The surface this nanobody covered, on a helix-turn-helix motif protein from Bifidobacterium, was a patch of helices and connecting loops. It offered a tryptophan, a tyrosine and some exposed backbone, among several charged side chains.

Target sequence: MTALDEPAARMPGDILLHDWLEPNRISMYRLAKAMRVPQVFVSDLVHGNKRITTQAAFKLAKTLGNTPEYWLDLQTRWDVANYDADNVSELERITSMLTDGIEQNS

Starting nanobody: QVQLVESGGGLVQPGGSLRLSCVDSRSTNGVGTYNWYRQAPGKERELVAALIGRDYTEYADSVKGRFTISRDNAKNTVYLQMRDLKPEDTAVYYCNLRIPLAPEGDPWGQGTQVTVSS

Backbone model:
């Protein structure tokens, strides 16, 4: 059970733009150049059209001076918060059916 | 450019507490990463704690649960609250600020000595 008082997850691209780029006066163009990626790559991250993958997290961490884990944790929190759990509602928990058959009959 | 200045070290007995301060005289419009490092005699400098962005924190396993990094923006100060100190925490402690796209090689300050002695 995770803490219920945590703030709502923010889209990672929103955090990138408003918490990192804007306060440091870094344009999306300048970030793309530093990351050696096309500007559309950064624009897609900012607008939520692209997930922060491990490679993107490492490039962001290197260029912005934080850690890949920072970005991956933001993305993970966002993904979980926005996943429709009904997509897996048909699945059942695995139970151990073999303990009696294996241990007692061997 | 103005360096970060560490203070608050001292001599303390095992189990004691200290709060280190790191005064940042630079006004930053941005969000960066504040780090606390420590260096014991004859050892390499190691990362102890980081305050990443606005409120994300990371700690070395050796200090988790005992040390807390925090910030007071009104005082331009970052703190390292150290509790339950152990002899292995004895070191010179340094703070550092990493700003996005800043020039490489920010100089280290003098640090602040923490000595934990029974």
């Amino acid at each position: 059970m995770t803490a219920l008082d945590e703030p709502a997850a923010r889209m990672p691209g929103d955090i990138l733009l408003h918490d990192w780029l804007e306060p440091n006066r870094i344009s999306m163009y300048r970030l793309a150049k530093a990351m050696r990626v096309p500007q559309v790559f950064v624009s897609d991250l900012v607008h939520g059209n692209k997930r922060i993958t491990t490679q993107a997290a490492f490039k962001l961490a290197k260029t912005l001076g934080n850690t890949p884990e920072y970005w991956l944790d933001l993305q993970t929190r966002w993904d979980v918060a926005n996943y429709d759990a009904d997509n897996v509602s048909e699945l059942e928990r695995i139970t151990s059916m073999l303990t009696d058959g294996i241990e007692q009959n061997s | 450019q103005v360096q970060l200045v560490e203070s608050g070290g001292g001599l303390v007995q095992p189990g004691g507490s200290l709060r280190l301060s790191c005064v940042d005289s630079r006004s930053t419009n941005g969000v960066g990463t504040y780090n606390w490092y420590r260096q014991a005699p004859g050892k390499e400098r190691e990362l102890v704690a980081a305050l990443i962005g606005r409120d994300y924190t990371e700690y070395a396993d050796s200090v988790k649960g005992r040390f807390t990094i925090s910030r007071d923006n009104a005082k331009n100060t970052v703190y390292l609250q150290m509790r339950d100190l152990k002899p292995e925490d004895t070191a010179v402690y340094y703070c550092n600020l990493r700003i996005p796209l800043a020039p490489e090689g920010d100089p280290w300050g003098q640090g602040t000595q923490v000595t934990v002695s029974s």

All structures and binding changes here were computed, and none was checked by experiment. Numbering runs sequentially along each chain, without an antibody scheme. Mutated residues belong to the binder, whose binding loops are CDR1, CDR2 and CDR3, and the partners they touch belong to the target. Each mutant was built on and compared with the baseline, the best design up to that point.

The first mutant changed glycine 32 to alanine in CDR1, where the glycine only grazed the target's Trp20. Computed binding went up sharply, and this became the baseline. Alanine still only grazed Trp20, but contacts appeared elsewhere: binder Ile52 met Thr67, binder Tyr56 hydrogen-bonded to Asp73, and binder Leu101 formed a backbone-to-backbone hydrogen bond with Thr63. Being less flexible than glycine, alanine may have steadied the loop and helped the whole binder settle.

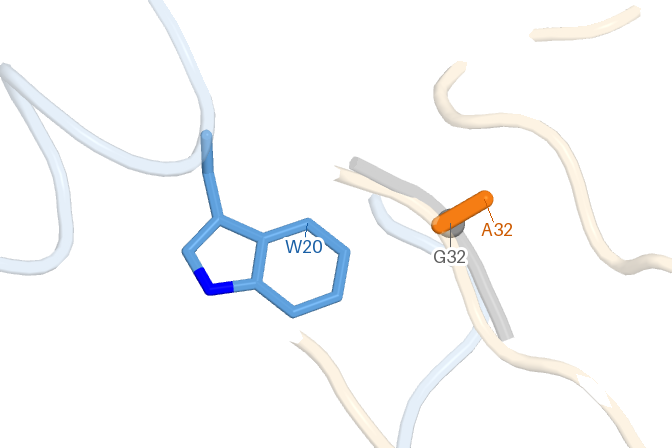
Glycine 32 to alanine beside Trp20, with the old residue in gray, the new in orange and the target's residues in blue. Only one of the repeated predictions is pictured each time, with dashes for its possible hydrogen bonds; some don't hold up in repeat predictions, and the text doesn't count them.

Next came valine 31 to arginine, tyrosine 56 to phenylalanine and proline 100 to threonine, one in each loop. Valine had made a backbone hydrogen bond to Asn24, tyrosine had touched Tyr70 and bonded to Asp73, and proline had rested against Trp20, Asn24 and Leu64. The mutant was predicted to bind far more weakly. It could not be placed reliably on the target, and the three effects could not be separated.

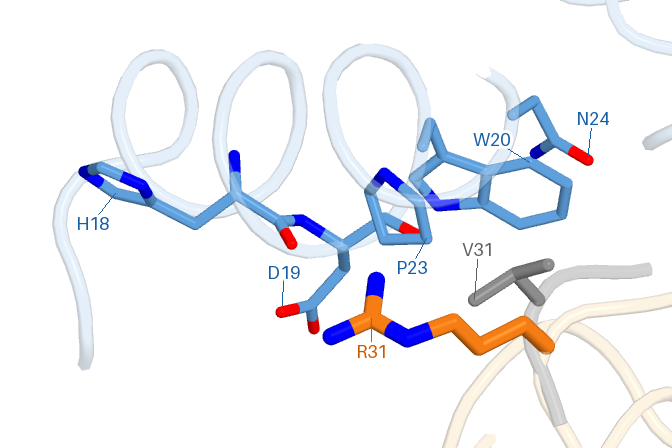
Valine 31 to arginine, overlaid on the baseline pose near target Trp20, Pro23 and Asn24.

Threonine 33 to serine was paired with leucine 101 to glutamate. The CDR1 threonine had hydrogen-bonded to the backbone of Gly65, while the CDR3 leucine lay against the target's Ile26, Arg30 and Thr63. Computed binding fell steeply, with no dependable pose. Putting a charge beside the oily Ile26 may have been costly, though serine could also have contributed.

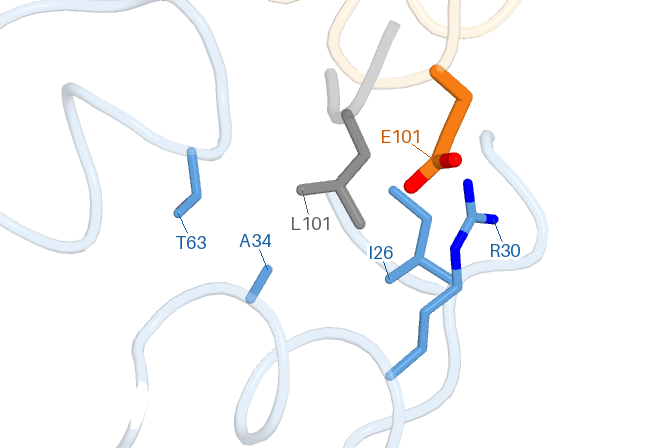
Leucine 101 to glutamate, overlaid on the baseline pose near target Ile26, Arg30 and Thr63.

Another pair was threonine 28 to aspartate in CDR1 and glutamate 58 to methionine in CDR2. Threonine had no lasting partner, and glutamate had hydrogen-bonded to Thr67 while sitting close to Glu69. This mutant was predicted to bind more tightly, and both mutations were kept. Aspartate brushed Arg25, methionine brushed Thr67 and Glu69, and binder Ile52 lost its Thr67 contact. Relieving the repulsion between two glutamates plausibly outweighed the lost hydrogen bond, although attraction between the aspartate and Arg25 may also have helped.

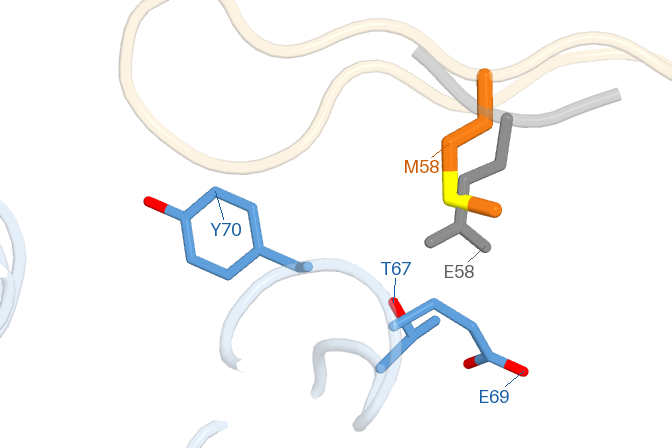
Glutamate 58 to methionine beside target Thr67, Glu69 and Tyr70.

Arginine 54 to tryptophan, arginine 98 to leucine and leucine 101 to aspartate followed. Binder Arg54 had formed a salt bridge with Asp19 near the target's Arg10, binder Arg98 had leaned on Gly65, and the leucine had its contacts with target Ile26, Arg30 and Thr63. The combination scored far below the baseline in predicted binding. No trustworthy pose emerged to show which of the three disturbed sites mattered.

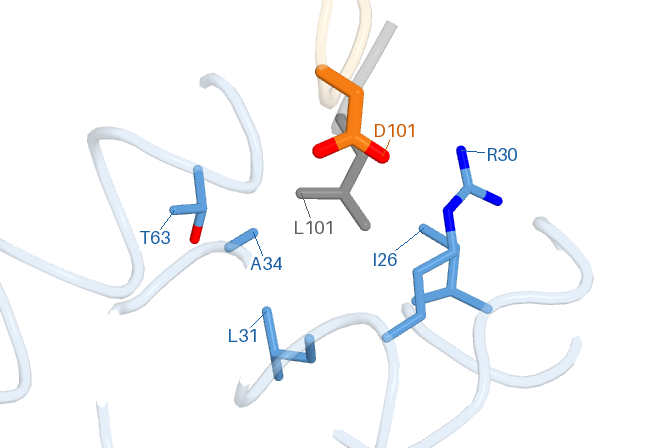
Leucine 101 to aspartate, overlaid on the baseline pose near target Ile26, Arg30 and Thr63.

Valine 31 to leucine came with arginine 98 to methionine. In this baseline, valine nestled against Trp20 and Pro23 besides bonding to Asn24, and arginine lay on Gly65. Computed binding went down. Leucine kept the backbone bond but traded Trp20 and Pro23 for Asp19, while methionine still reached Gly65. Losing valine's nonpolar fit is a possible cause, as is losing arginine's charge, and new contacts elsewhere with target Thr67 and Arg30 did not compensate.

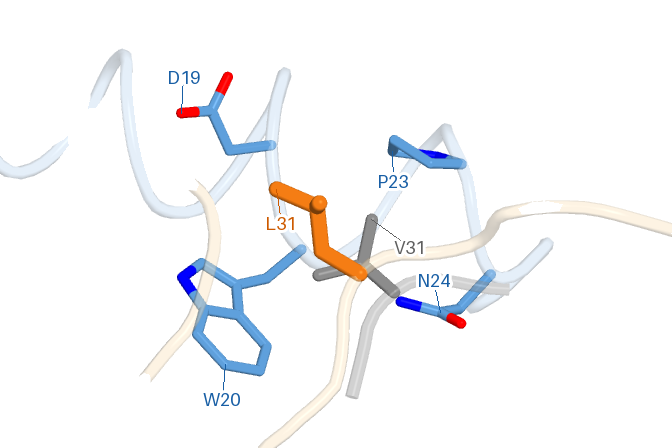
Valine 31 to leucine among target Asp19, Trp20, Pro23 and Asn24.

The next mutant combined glycine 30 to arginine, arginine 54 to tyrosine and isoleucine 99 to leucine. Glycine had skimmed Pro23 and Asn24, isoleucine had skimmed Leu64, and arginine had paired with Asp19 near the positive Arg10. It scored above the baseline in predicted binding, and all three mutations were carried forward. The binder's new Arg30 lay against Asn24, despite the target's Arg25 nearby, tyrosine rested on Asp19, and leucine remained marginal. Added packing in CDR1 and less repulsion from Arg10 could each have repaid the lost salt bridge.

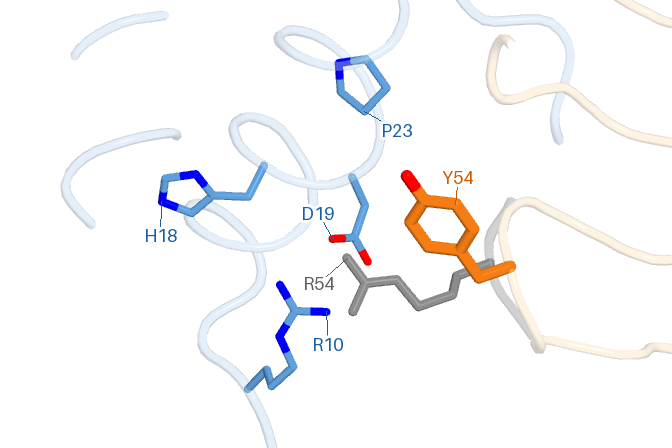
Arginine 54 to tyrosine near target Arg10, His18, Asp19 and Pro23.

Tyrosine 54 to threonine and leucine 101 to tyrosine replaced the ring on Asp19 and the leucine on Ile26 and Thr63. Predicted binding was much weaker. Threonine found no steady partner, and the new tyrosine lay on the target's Arg30, without leucine's contacts or its backbone bond. Binder Val31 also lost Pro23 and its bond to Asn24, suggesting that the altered side-chain sizes disturbed the fit well beyond the mutated sites.

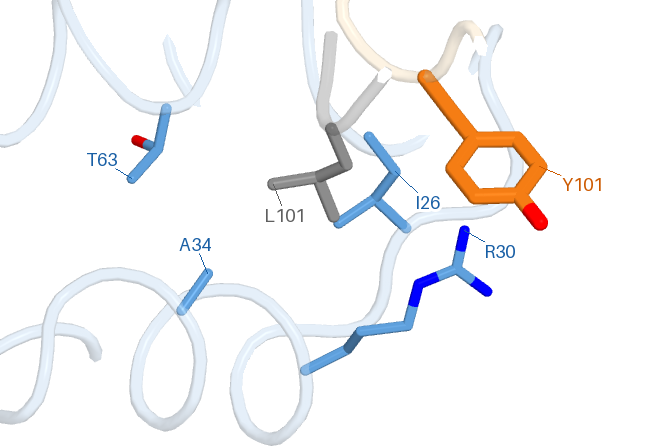
Leucine 101 to tyrosine beside target Ile26, Arg30, Ala34 and Thr63.

Valine 31 to tyrosine was tried alone, at the position touching Trp20, Pro23 and Asn24. Computed binding dropped a long way, and the binder's placement became uncertain. Together with the arginine and leucine mutants, this suggested a space suited to a small side chain.

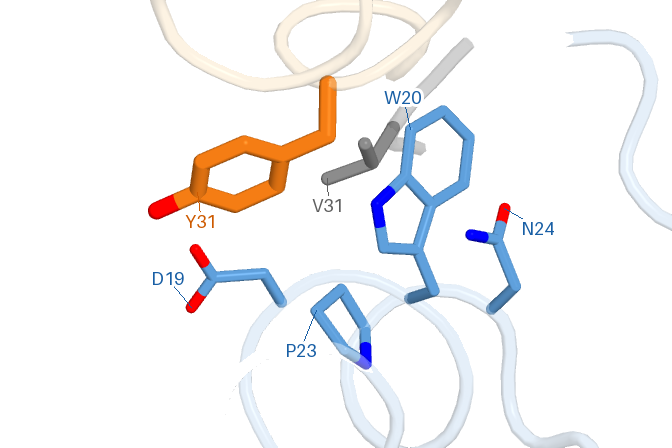
Valine 31 to tyrosine, overlaid on the baseline pose near target Trp20, Pro23 and Asn24.

Arginine 30 to leucine was then combined with tyrosine 56 to phenylalanine. The arginine had touched Asn24, and the tyrosine had lain against Tyr70 and Asp73, hydrogen-bonding to the latter. The pair was predicted to bind far more weakly. Both replacements kept the packing, but the bond to Asp73 disappeared and binder Arg98 left Gly65. The missing hydroxyl was a plausible cause, though this mutant did not isolate it.

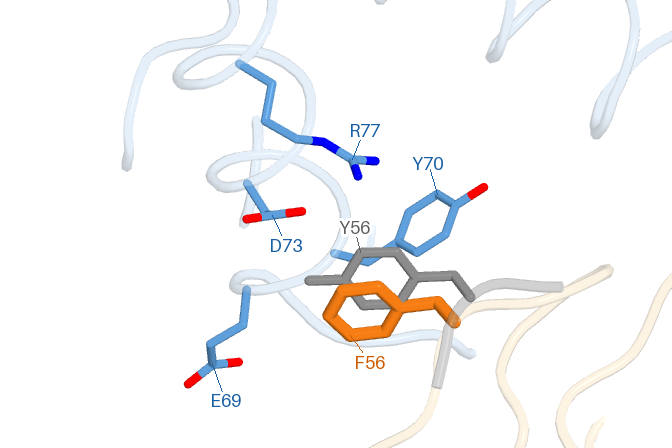
Tyrosine 56 to phenylalanine near target Glu69, Tyr70, Asp73 and Arg77.

Isoleucine 52 to tyrosine arrived with arginine 98 to proline. The CDR2 isoleucine had sat among Trp20, Asn66 and Tyr70, and the CDR3 arginine on Gly65. Computed binding went down heavily, leaving no reliable pose. Tyrosine may have been too large for the space by the two target rings, or proline may have distorted CDR3.

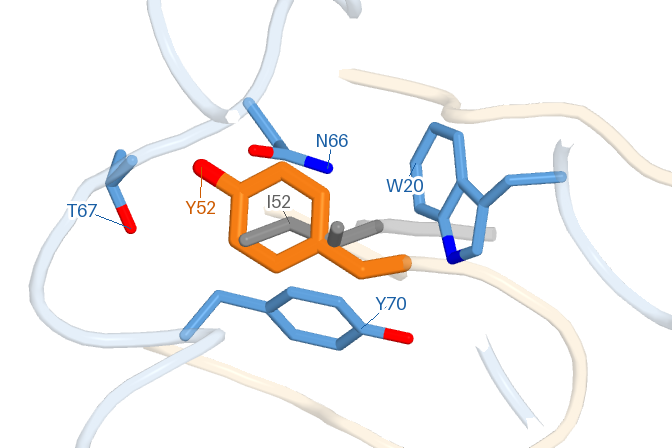
Isoleucine 52 to tyrosine among target Trp20, Asn66, Thr67 and Tyr70.

Arginine 30 to glycine, methionine 58 to leucine and proline 100 to alanine were made together. Arginine had contacted Asn24, methionine Glu69, and proline Trp20, Asn24 and Leu64. The prediction put this mutant far below the baseline. In a shifted pose, glycine just reached Pro23, leucine had no stable contact and alanine retained only Asn24, while binder Leu101 came away from Ile26 and Thr63. Proline's rigid ring may have been positioning its neighbor, although the other mutations also gave up packing.

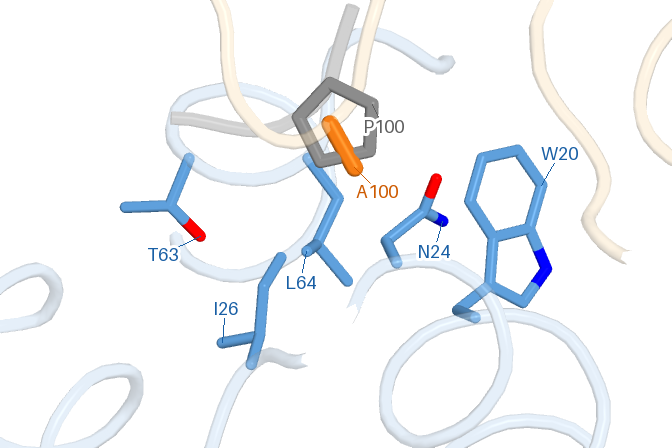
Proline 100 to alanine near target Trp20, Asn24 and Leu64.

Within CDR2, glycine 53 to leucine accompanied tyrosine 56 to tryptophan. Glycine had lightly touched Trp20, and tyrosine had engaged Tyr70 and Asp73. Modelled binding was much weaker, and no pose was convincing. Both mutations added bulk, so crowding was a reasonable guess, as was loss of the tyrosine hydroxyl.

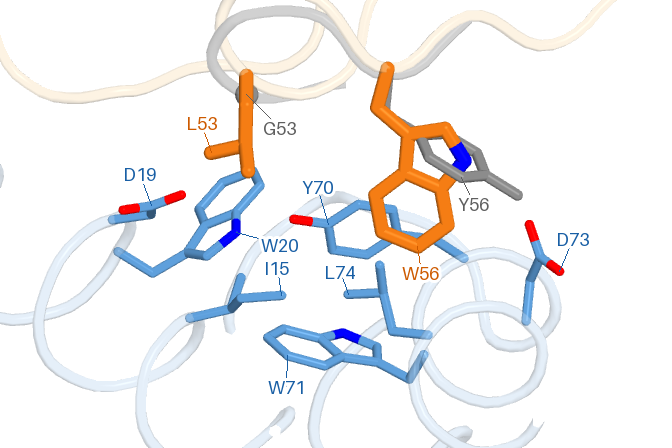
Tyrosine 56 to tryptophan and glycine 53 to leucine, overlaid on the baseline pose near target Trp20, Tyr70 and Asp73.

A single mutation, tyrosine 56 to arginine, put a positive charge where the ring had met Tyr70 and the negative Asp73. It was predicted to bind far more weakly. With no clear pose, there was no evidence of a salt bridge. A flexible arginine probably could not reproduce the combination of a flat ring and a well-placed hydroxyl.

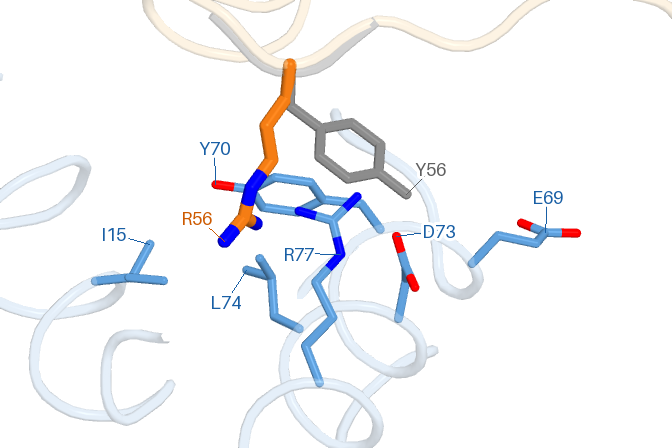
Tyrosine 56 to arginine, overlaid on the baseline pose near target Tyr70, Asp73 and Arg77.

Threonine 33 to histidine and glycine 53 to methionine altered the hydrogen-bond partner of Gly65 and the residue grazing Trp20. Computed binding went far down, and the complex could not be modelled with confidence. Either larger side chain might have kept the binder from approaching closely.

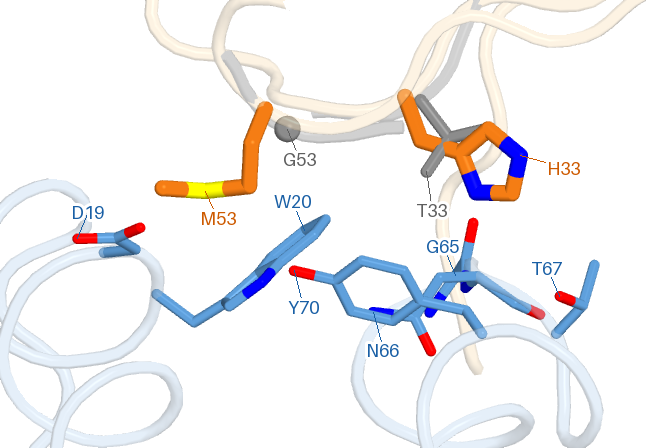
Glycine 53 to methionine and threonine 33 to histidine, overlaid on the baseline pose near target Trp20, Gly65 and Asn66.

Tyrosine 56 to phenylalanine then returned on its own, removing just the hydroxyl from the ring beside Tyr70 and Asp73. The mutant scored far below the baseline in predicted binding. Phenylalanine still touched both residues, and binder Ile52 even gained Thr67, but the hydrogen bond to Asp73 was gone. This isolated the hydroxyl and strongly suggested that its bond mattered beyond what the ring's packing supplied.

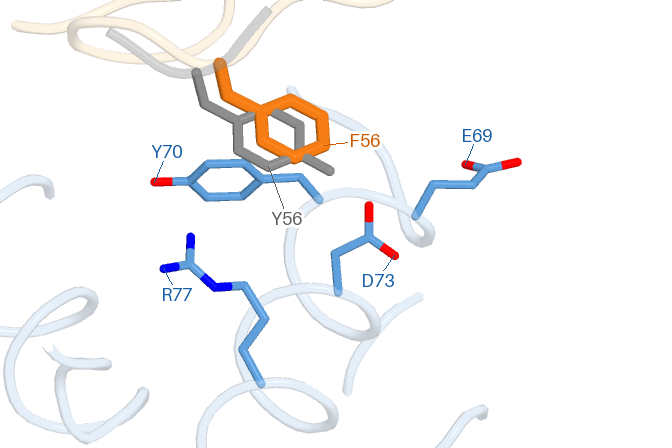
Tyrosine 56 to phenylalanine beside target Tyr70 and Asp73.

Threonine 33 to leucine changed the residue bonded to the backbone of Gly65. A large fall in computed binding followed. Leucine touched Asn66 instead, binder Ile52 lost that same partner while gaining Thr67, and binder Val31 lost Pro23 and its bond to Asn24. A bigger side chain with no hydroxyl apparently both gave up a hydrogen bond and displaced its neighbors.

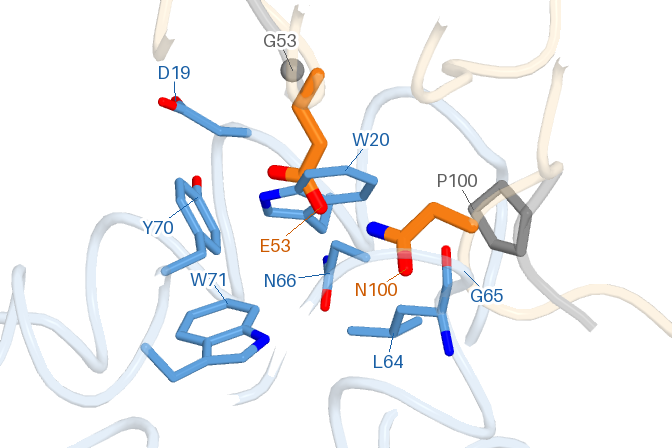
Proline 100 to asparagine and glycine 53 to glutamate, overlaid on the baseline pose near target Asp19, Trp20 and Leu64.



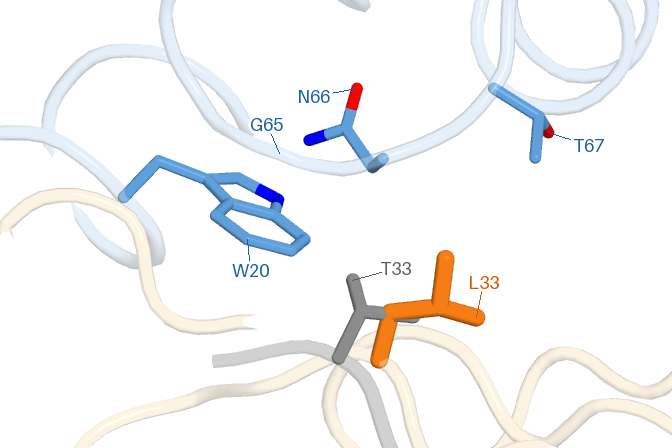
Threonine 33 to leucine near target Trp20, Gly65, Asn66 and Thr67.

Just before that leucine mutant, the same baseline had received glycine 53 to glutamate, methionine 58 to glutamine and proline 100 to asparagine. Glycine had grazed Trp20, methionine had touched Glu69, and proline had met Trp20, Asn24 and Leu64. Predicted binding was far weaker, with no settled pose. Polar groups around Trp20 may have been unfavorable, but no single cause could be assigned.

Glycine 53 to serine was paired with leucine 101 to tryptophan. Glycine had been at the edge of Trp20, and leucine had held Ile26 and Thr63. Computed binding went down greatly. The binder adopted a different pose, with serine on Ile15 and tryptophan on Arg10, perhaps because the original arrangement lacked room for one or both.

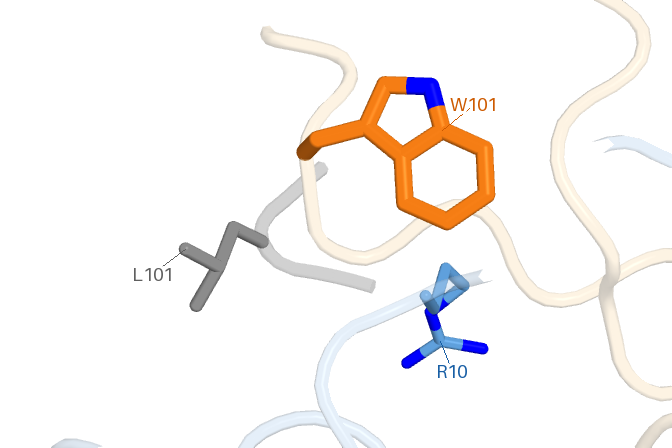
Leucine 101 to tryptophan near target Arg10, with the old binder overlaid on the new pose.

The best design overall carried threonine 28 to aspartate, glycine 30 to arginine, glycine 32 to alanine, arginine 54 to tyrosine, glutamate 58 to methionine and isoleucine 99 to leucine. It was predicted to bind far more tightly than the starting nanobody.

Final nanobody: QVQLVESGGGLVQPGGSLRLSCVDSRSDNRVATYNWYRQAPGKERELVAALIGYDYTMYADSVKGRFTISRDNAKNTVYLQMRDLKPEDTAVYYCNLRLPLAPEGDPWGQGTQVTVSS

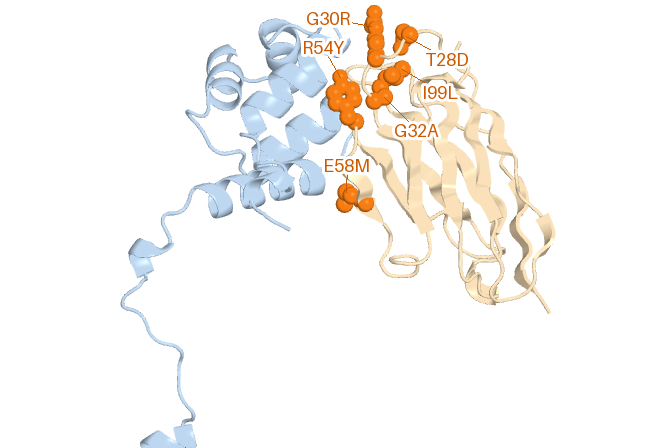
The final complex, with the target in pale blue, the binder in pale orange and side chains that differ from the start as orange spheres.

The predictions favored a binder that surrounded the target's Trp20 with compact nonpolar side chains, namely its own Val31, Ile52 and Pro100, and placed Leu101 against target Ile26 and Thr63. They also favored two hydroxyls: binder Tyr56 bonding to Asp73, the most cleanly tested interaction, and binder Thr33 bonding to the backbone of Gly65. Alanine was preferred to glycine at binder position 32. Less certainly, since the mutations came in groups, neutral residues suited positions 54 and 58, where the originals had faced like charges, and arginine suited position 30.

The changes to avoid, by the same predictions, were extra bulk at binder positions 31 and 33 and any loss of the tyrosine at 56. Every mutant that replaced binder Ile52, Gly53, Arg98, Pro100 or Leu101 also lost computed binding, though always alongside other mutations, so keeping those residues was the safer choice.